The target was a 4Fe-4S dicluster domain-containing protein from Hydrogenophaga, a small ferredoxin-like protein of the kind whose cysteines hold iron-sulfur clusters. Its sequence, possibly one domain of the whole protein, was:

Target: MASPESRKALPVIDPARCTGCGWCVGVCPPRVLSLHAVPDWQKKSHLDDAAGCTGCARCAVRCPFDAIAMRRIPDPPPGC

The binder was an antibody Fv, with heavy-chain residues marked H: and light-chain residues L:, each chain numbered straight through from its first residue. Target residues carry no prefix.

Starting binder: VH: QVQLQQSDAELVKPGASVKISCKASGYTFTNNNMHWAKQKPEQGLEWIGYIRPYNGYTKYNEKFKGKATLTADKSSSTAYMQLNSLTSEDSAVYFCKRSLYGHWGQGTTLTVSS VL: DIQMTQSPASLSVSVGETVTITCRASENIYYNLAWYQQKQGKSPQLLVYAADNLEDGVPSRFSGSGSGTQYSLKINSLQSEDFGSYYCQHHDFDLSTFGGGTRLEIK

In silico complex, binder last:
């Protein structure tokens, strides 16, 4: 893994692709993902604790609906 | 174990259509997207699109819209890809694959010859 | 549309050498890149996902790196079973683009 803070890869869940199947919750070793209720009696995966995420990408690789991509957050621009 | 068994190689004439099958076993067919890819000799891989067997939703690479049609039969756990208006440019090996990072079928060779 | 340019197209090397294969994207792809190995007559097999994560069961002599628009697969101390073709794949969730491939041949 690269830097411990802003440069680690974090899962981004696309709610339109996510079916709420829960596979990502089960495969996440630090258990930083959960299902959150959304309208129309649906549940979608959500990253609850970004600081606890190790960036291992198991959630993205194991998502059967291809709803998760890992993103690394770039450094903020200077002077912001 | 997870297995994707594709239909046999096809030899067809230009202008015809072909339907390639991909029978899934070892997992719940409706709980995964099914992707398709094309591989021409010496030209590498192209992503065609996917189907979500649960509800029939499809998404296609723009290059293959109108060329490929993806369907799925939940009762037989089988995904299909129909290729229309075949030309020699459609000669390739076609793969199905379970989700983006999942298992691949063995490939189906399509030869379009006049 | 994102284009993936993979280089080199082919490479002739000896067992024990170190090899680097590169993929360049037409725009920032934010580590959404995988590497595959394909033996002749076989289906592709995943080696690396999310740019630098090694798939379970893949030997540690394989490694991925990169950021932004440029990504690399490195094979240290190449073994005879490593010869074959290698492809990068960019994916944005369920959308996908492959690189042109690299054929790795024994010298």
């Amino acid at each position: 893994m690269a830097s411990p803070e802003s440069r680690k890869a974090l899962p981004v869940i696309d709610p339109a692709r996510c079916t709420g199947c829960g596979w990502c919750v089960g495969v996440c070793p630090p258990r930083v993902l959960s299902l959150h209720a959304v309208p129309d009696w649906q549940k979608k995966s959500h990253l609850d604790d970004a600081a606890g995420c190790t960036g291992c990408a198991r959630c993205a690789v194991r998502c059967p609906f291809d709803a998760i991509a890992m993103r690394r957050i770039p450094d903020p621009p200077p002077g912001c | 174990q997870v297995q994707l068994q594709q239909s046999d190689a096809e030899l067809v004439k230009p202008g015809a259509s072909v339907k390639i099958s991909c029978k899934a076993s070892g997992y719940t067919f409706t709980n995964n997207n099914m992707h398709w890819a094309k591989q021409k000799p010496e030209q590498g891989l192209e992503w065609i699109g996917y189907i979500r067997p649960y509800n029939g939703y499809t998404k296609y690479n723009e290059k293959f819209k109108g060329k490929a049609t993806l369907t799925a039969d939940k009762s037989s756990s089988t995904a299909y890809m129909q290729l229309n208006s075949l030309t020699s440019e459609d000669s390739a090996v076609y793969f199905c694959k379970r989700s983006l990072y999942g298992h691949w079928g063995q490939g189906t060779t399509l030869t379009v010859s006049s | 549309d994102i284009q993936m340019t993979q280089s080199p197209a082919s490479l002739s090397v000896s067992v024990g050498e170190t090899v680097t294969i590169t993929c360049r994207a037409s725009e920032n792809i934010y580590y959404n890149l995988a590497w595959y190995q394909q033996k002749q007559g076989k289906s592709p097999q995943l080696l690396v996902y999310a740019a630098d994560n090694l798939e379970d069961g893949v030997p540690s002599r394989f490694s991925g790196s990169g950021s932004g628009t440029q990504y690399s697969l490195k094979i240290n101390s190449l073994q005879s079973e490593d010869f074959g073709s290698y492809y990068c794949q960019h994916h944005d969730f369920d959308l996908s683009t492959f690189g042109g491939g690299t054929r790795l041949e024994i010298k």

The site combined a greasy surface (V12, W23, V61, P64, F65, I68, A69) with charge: basic R17, R58, R62, R71 and R72, and acidic D14 and D66. In the starting model the heavy chain covered P64, F65 and D66, while the light chain held the arginines and laid L:F93 over the strand around I68. Every structure and every verdict on binding here was computed; nothing was measured. Each mutant was compared with the template, the best design so far.

The first mutant was H:R52→K/L:D94→L. H:R52, in CDR-H2, hydrogen-bonded to the backbone of R17 and packed against F65; L:D94, in CDR-L3, formed a salt bridge with R17. As far as binding the target goes, the pair was predicted to be detrimental, and the template stayed. Neither new side chain was placed with confidence, so the contacts could not explain the loss, though leucine has no charge to offer R17.

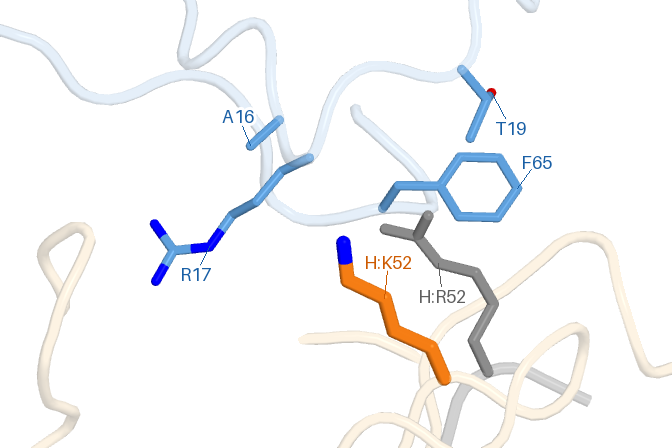
Close-up of H:R52→K near target residues R17 and F65, with the old side chain gray, the new one orange and the target blue. Here and below, any dashes link polar atoms that lie close in one sampled model; the text follows the consensus of the predictions, so the two can differ.

Next came H:N32→W/L:Y30→D. H:N32, in CDR-H1, rested on P64, and L:Y30, in CDR-L1, lay against R71. The predicted binding call was improved relative to the template, so this mutant became the new template. H:W32 reached both W23 and P64, L:D30 stayed against R71, and L:E55 gained a salt bridge with R62. A large aromatic ring plausibly suited the W23 and P64 patch, but the swaps were made together and their shares could not be separated.

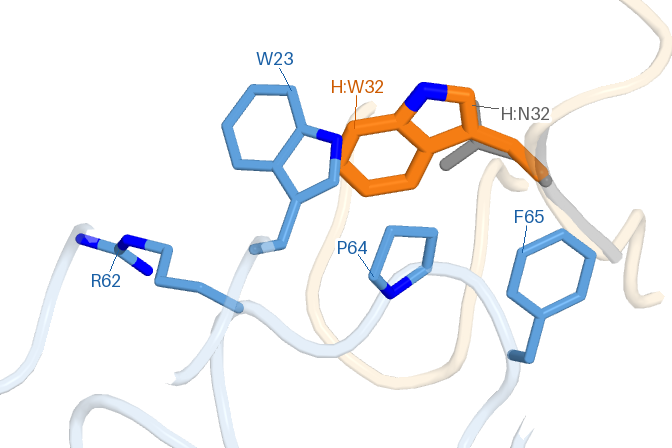
Close-up of H:N32→W beside target residues W23 and P64.

Let's talk about H:N33→D/L:N32→D. H:N33, in CDR-H1, bonded backbone to backbone with P64, while its side chain hydrogen-bonded to the F65 backbone and to D66 and packed on F65. L:N32, in CDR-L1, hydrogen-bonded to the backbone of M70 and packed on it. The double swap was predicted to leave binding about the same, and the template was kept. H:D33 lost its side-chain hydrogen bonds and sat near the like-charged D66; L:D32 gained a salt bridge with R71, while L:D92 lost its own. These gains and losses may have offset one another.

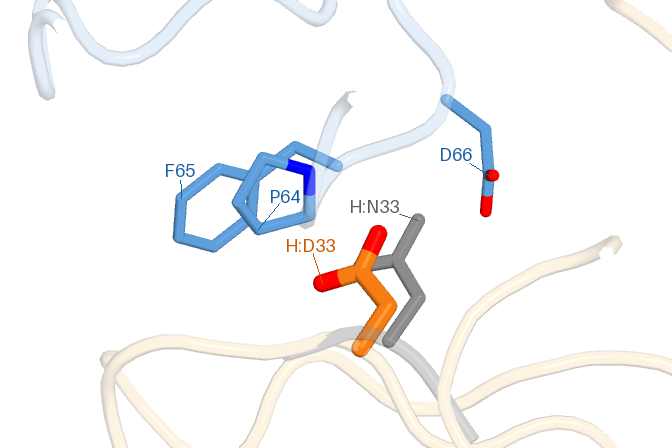
Close-up of H:N33→D near target residues P64, F65 and D66.

H:L100→W/L:Y49→D changed the middle of CDR-H3 and a light-chain framework position. H:L100 made a backbone hydrogen bond to D66 and packed on it; L:Y49 packed on A57 and V61. The way I see it, the model called this a loss for binding, and the template stayed. Neither new residue had a confident placement, so the cause stayed open, though an acid is a poor match for greasy V61.

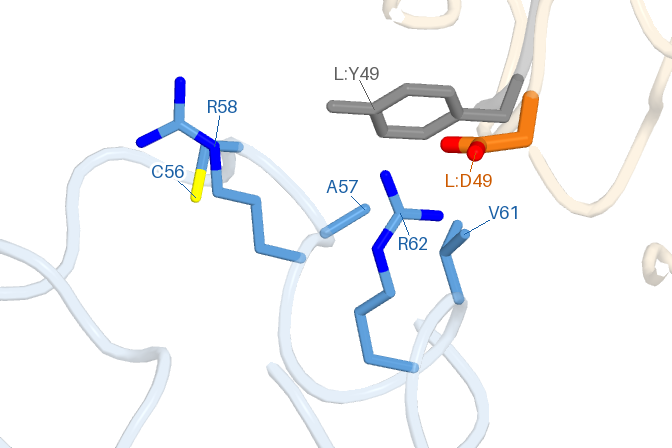
Close-up of L:Y49→D, laid onto the earlier design's pose, near target residues A57 and V61.

The mutant H:N31→T/L:D30→E paired a CDR-H1 residue that only grazed P64 and F65 with the CDR-L1 aspartate against R71. Together the swaps were predicted to compromise affinity for the target, and they were not carried forward. H:T31 packed more fully on P64 and F65, and L:E30 still lay on R71 with its charge kept. The contacts did not account for the drop.

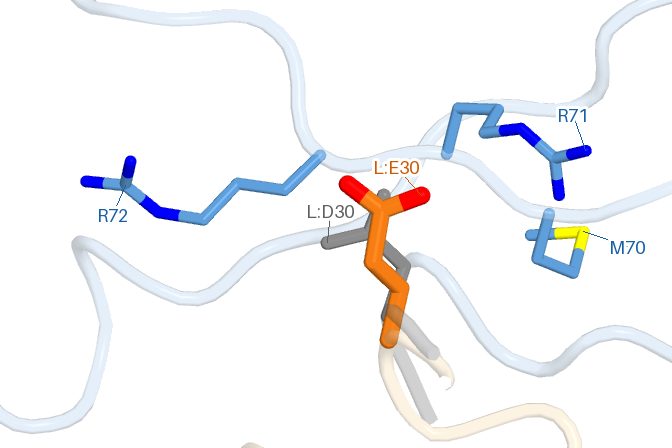
Close-up of L:D30→E near target residues R71 and R72.

H:N31→T was tried again with L:F93→G. L:F93, in CDR-L3, packed across D14, R17, A67, I68 and A69. Modeling suggested that, upon H:N31→T/L:F93→G, the binder lost a great deal of affinity for the target, and the template held. Neither new residue was placed confidently. Glycine has no side chain to cover that surface, a likely contributor, although the partner swap clouds the reading.

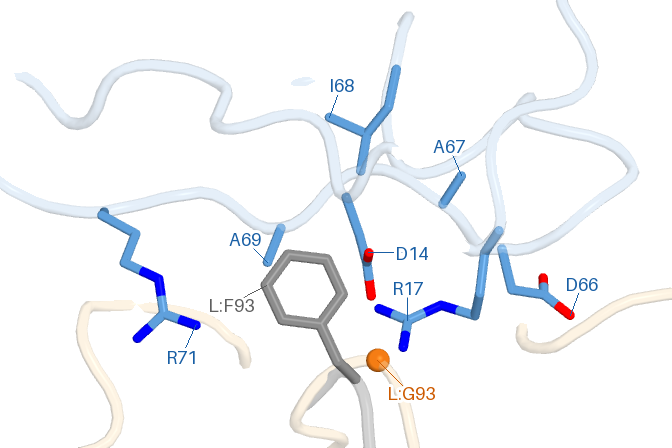
Close-up of L:F93→G near target residues D14, R17, A67, I68 and A69.

H:T30→S/L:N53→G dealt with two light contacts: H:T30, in CDR-H1, skimmed F65, and L:N53, in CDR-L2, skimmed C56. As far as binding the target goes, the pair was predicted to be neutral, and the template did not change. H:S30 still skimmed F65, L:G53 had no lasting contact, and H:K59 came near the like-charged R17. Little had rested on either side chain to begin with, which probably explains the small effect.

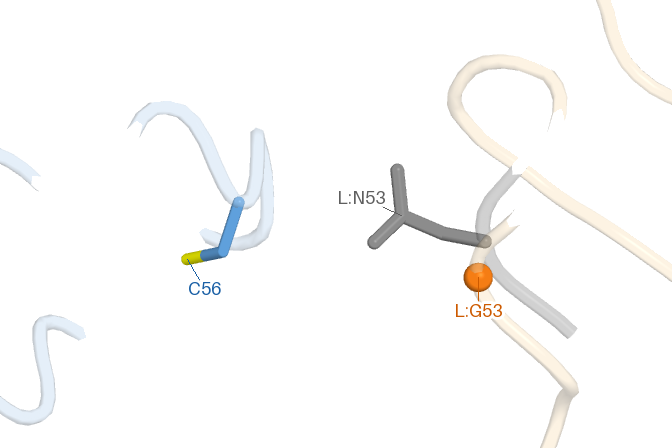
Close-up of L:N53→G near target residue C56.

H:R52→H/L:N32→M touched two residues that each paired packing with a hydrogen bond: H:R52 with F65 and the R17 backbone, L:N32 with M70 and its backbone. The predicted binding call was weakened relative to the template, which remained in place. H:H52 still packed on F65 and L:M32 on M70, but both hydrogen bonds were gone, a plausible reason for the loss.

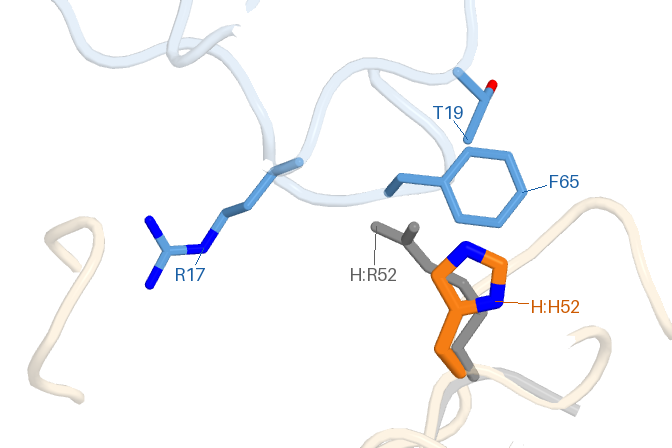
Close-up of H:R52→H near target residues R17 and F65.

Let's talk about H:N33→D/H:R52→Q, which altered the P64, F65 and D66 contacts of H:N33 and the R17 and F65 contacts of H:R52 at once. It was predicted to hurt binding badly, and the template stayed. Neither replacement was placed confidently. Since H:N33→D had looked neutral beside another partner, suspicion leaned toward H:R52→Q, or toward the combination.

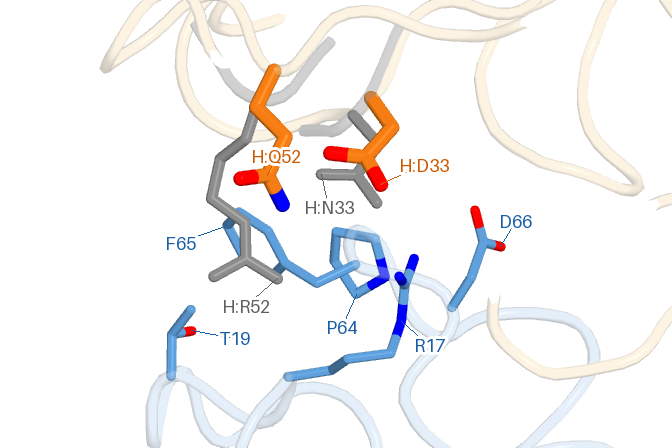
Close-up of H:N33→D and H:R52→Q near target residues R17, P64, F65 and D66.

H:R52→D/L:D92→E reversed the charge at H:R52 and lengthened L:D92, the CDR-L3 residue in a salt bridge with R71. The way I see it, the prediction was a heavy loss for binding, and neither swap was kept. No confident placement emerged for either residue, so the contacts gave no explanation, even though glutamate kept the negative charge.

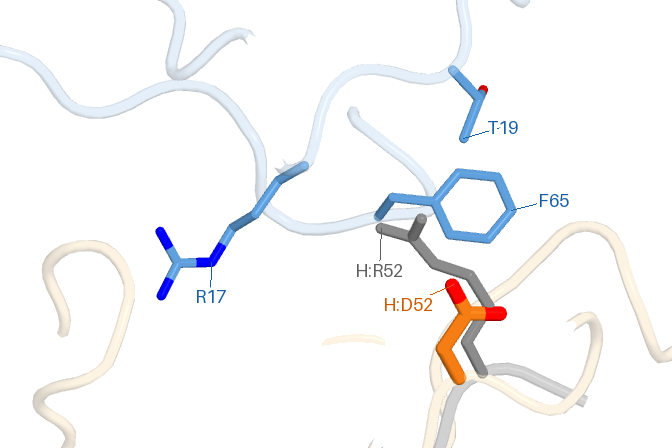
Close-up of H:R52→D near target residues R17 and F65.

L:Y49→A/L:D92→T trimmed the tyrosine on A57 and V61 and removed the charge facing R71. This mutant was predicted to compromise affinity for the target, and the template was retained. L:A49 kept only V61, and L:T92 had no steady contact. Uncharged threonine cannot form a salt bridge with R71, which likely contributed.

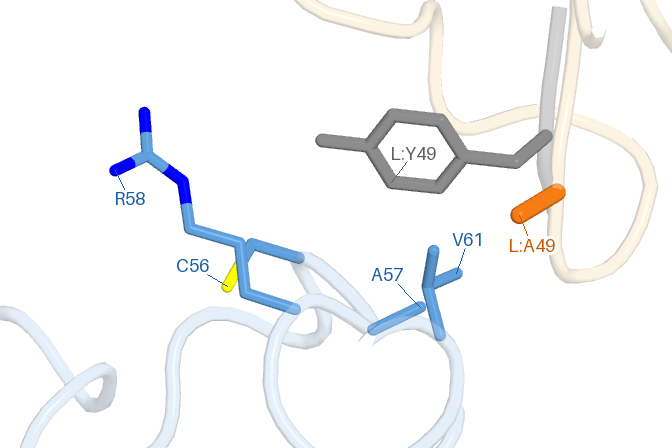
Close-up of L:Y49→A near target residues A57 and V61.

H:N33→L/H:S99→K swapped the well-bonded H:N33 and a CDR-H3 serine that lightly touched C63, P64 and D66. Modeling suggested that, upon these swaps, the binder lost affinity for the target, so they were dropped. H:L33 kept its backbone bond to P64 and packed on F65 and D66, while H:K99 hydrogen-bonded to the V61 backbone and packed on R62 and P64. Leucine's side chain cannot hydrogen-bond, so the lost polar contacts with F65 and D66 may have mattered.

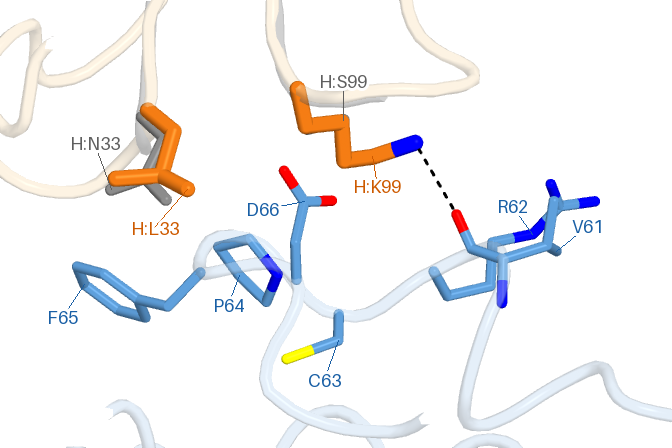
Close-up of H:N33→L and H:S99→K near target residues V61, R62, P64, F65 and D66.

H:R52→W/L:D92→I put greasy side chains in place of the arginine at R17 and F65 and the aspartate paired with R71. As far as binding the target goes, this was predicted to be strongly detrimental, and the template stood. Neither residue was confidently placed; the loss of both charges is a reasonable suspect, not a demonstrated cause.

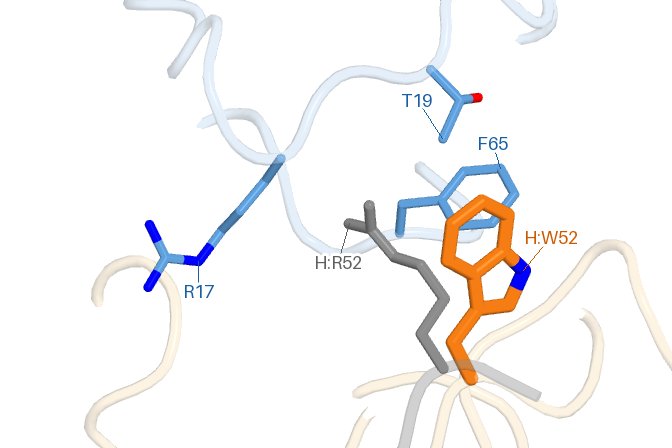
Close-up of H:R52→W near target residues R17 and F65.

H:Y54→D/L:D52→N changed one residue in CDR-H2 and one in CDR-L2, neither of which had a steady target contact. The predicted binding call was improved relative to the template, and the mutant took its place. The new residues touched nothing either, and H:R52 even lost its hydrogen bond to the R17 backbone. The contacts did not explain the gain.

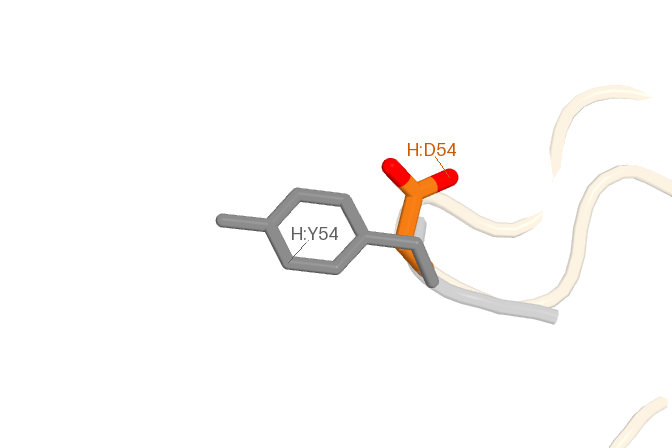
Close-up of H:Y54→D, with no target residue close enough to be drawn.

Let's talk about H:L100→G/H:Y101→F, neighbors in CDR-H3. H:L100 made a backbone hydrogen bond to D66, and H:Y101 packed on V61. The pair was predicted to help binding, and it became the new template. H:G100 now made its backbone bond to R62, H:F101 stayed on V61, and H:S99 regained a hydrogen bond to the P64 backbone. Phenylalanine, lacking tyrosine's polar hydroxyl, plausibly suited V61 better, but neither swap was tested alone.

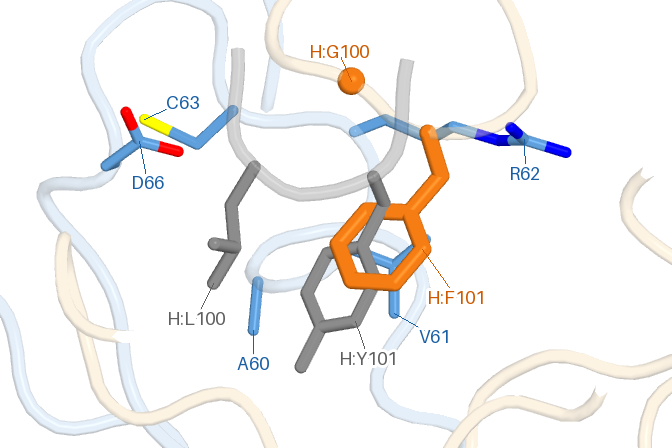
Close-up of H:L100→G and H:Y101→F near target residues V61, R62 and D66.

H:H35→R/L:D94→L replaced a CDR-H1 histidine hydrogen-bonded to D66 and the aspartate in a salt bridge with R17. The way I see it, the model called this a severe loss for binding, and the template was kept. H:R35 formed a salt bridge with D66, but L:L94 had no steady contact, and the H:S99 bond to P64 and H:G100 bond to R62 disappeared. The lost charge pairing with R17 probably contributed.

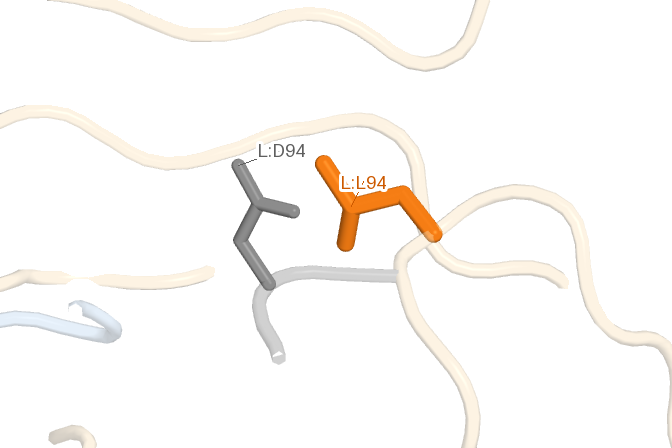
Close-up of L:D94→L, with the old binder laid onto the new pose and no target residue close enough to be drawn.

H:Y50→E/H:G100→Y combined a CDR-H2 tyrosine that grazed R17 with the glycine whose backbone bonded to R62. The mutant was predicted to compromise affinity for the target, and the template remained. H:E50 gained a salt bridge with R17 but sat near like-charged D66, a possible cost. H:Y100 moved its backbone bond to D66 and packed there, while H:S99 lost its bond to P64.

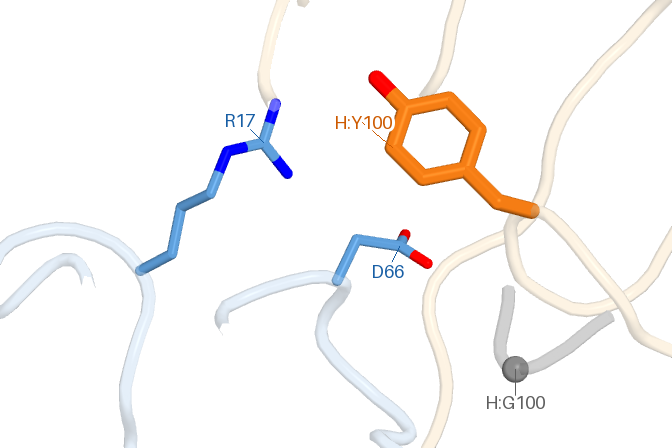
Close-up of H:G100→Y, with the old binder laid onto the new pose, near target residue D66.

H:W32→N/H:F101→Y took the tryptophan off W23 and P64 and put a hydroxyl back on the ring packed against V61. Modeling suggested that, upon these swaps, the binder lost much of its affinity for the target, and the template stayed. H:N32 touched only P64, and H:Y101 moved to W23 and R62. Losing aromatic cover over W23 and greasy contact with V61 fits the drop, though the two effects could not be separated.

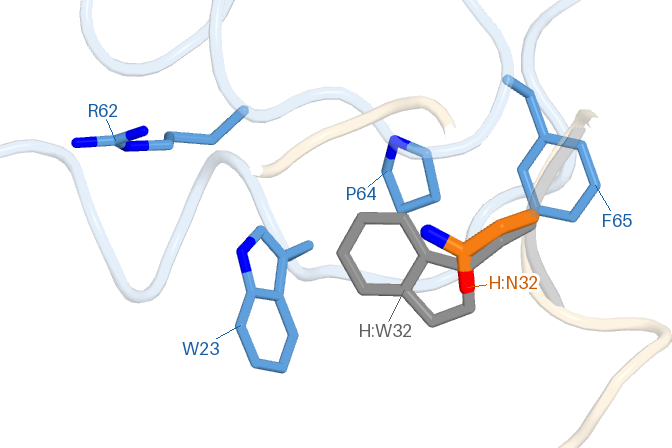
Close-up of H:W32→N near target residues W23 and P64.

The best design overall was therefore the template set by H:L100→G/H:Y101→F. It differed from the start by H:N32→W, H:Y54→D, H:L100→G, H:Y101→F, L:Y30→D and L:D52→N, and was predicted to bind far better than the start.

Final binder: VH: QVQLQQSDAELVKPGASVKISCKASGYTFTNWNMHWAKQKPEQGLEWIGYIRPDNGYTKYNEKFKGKATLTADKSSSTAYMQLNSLTSEDSAVYFCKRSGFGHWGQGTTLTVSS VL: DIQMTQSPASLSVSVGETVTITCRASENIDYNLAWYQQKQGKSPQLLVYAANNLEDGVPSRFSGSGSGTQYSLKINSLQSEDFGSYYCQHHDFDLSTFGGGTRLEIK

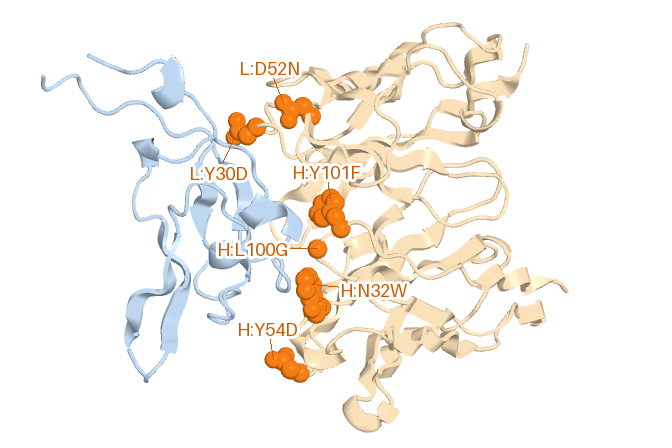
The whole final complex, with the target pale blue, the binder pale orange and the side chains that differ from the start shown as orange spheres.

What did this target want from a binder? The predictions favored a broad aromatic at H:32 over W23 and P64, and phenylalanine at H:101 against V61. They favored asparagine at H:33, whose side chain bonded to F65 and D66; aspartate there was tolerated once, while leucine came with a loss. At H:52, all five replacements for arginine accompanied losses, although its hydrogen bond to R17 was absent from the final model. H:100 looked best as glycine, with tryptophan and tyrosine both appearing in weaker mutants.

On the light chain, the predictions favored acids facing the arginines: L:D94 for R17 and L:D92 for R71. L:D30 also suited the R71 and R72 side, though glutamate there came with a loss. They favored a large aromatic at L:93 over I68 and A69, and tyrosine at L:49 near V61. The things to avoid were stripping charge from L:92 or L:94, shrinking L:93, and placing an acid close to D66 without a compensating contact. Most of these lessons came from paired swaps, so they are best held as leanings, and the gain from H:Y54→D/L:D52→N remained unexplained.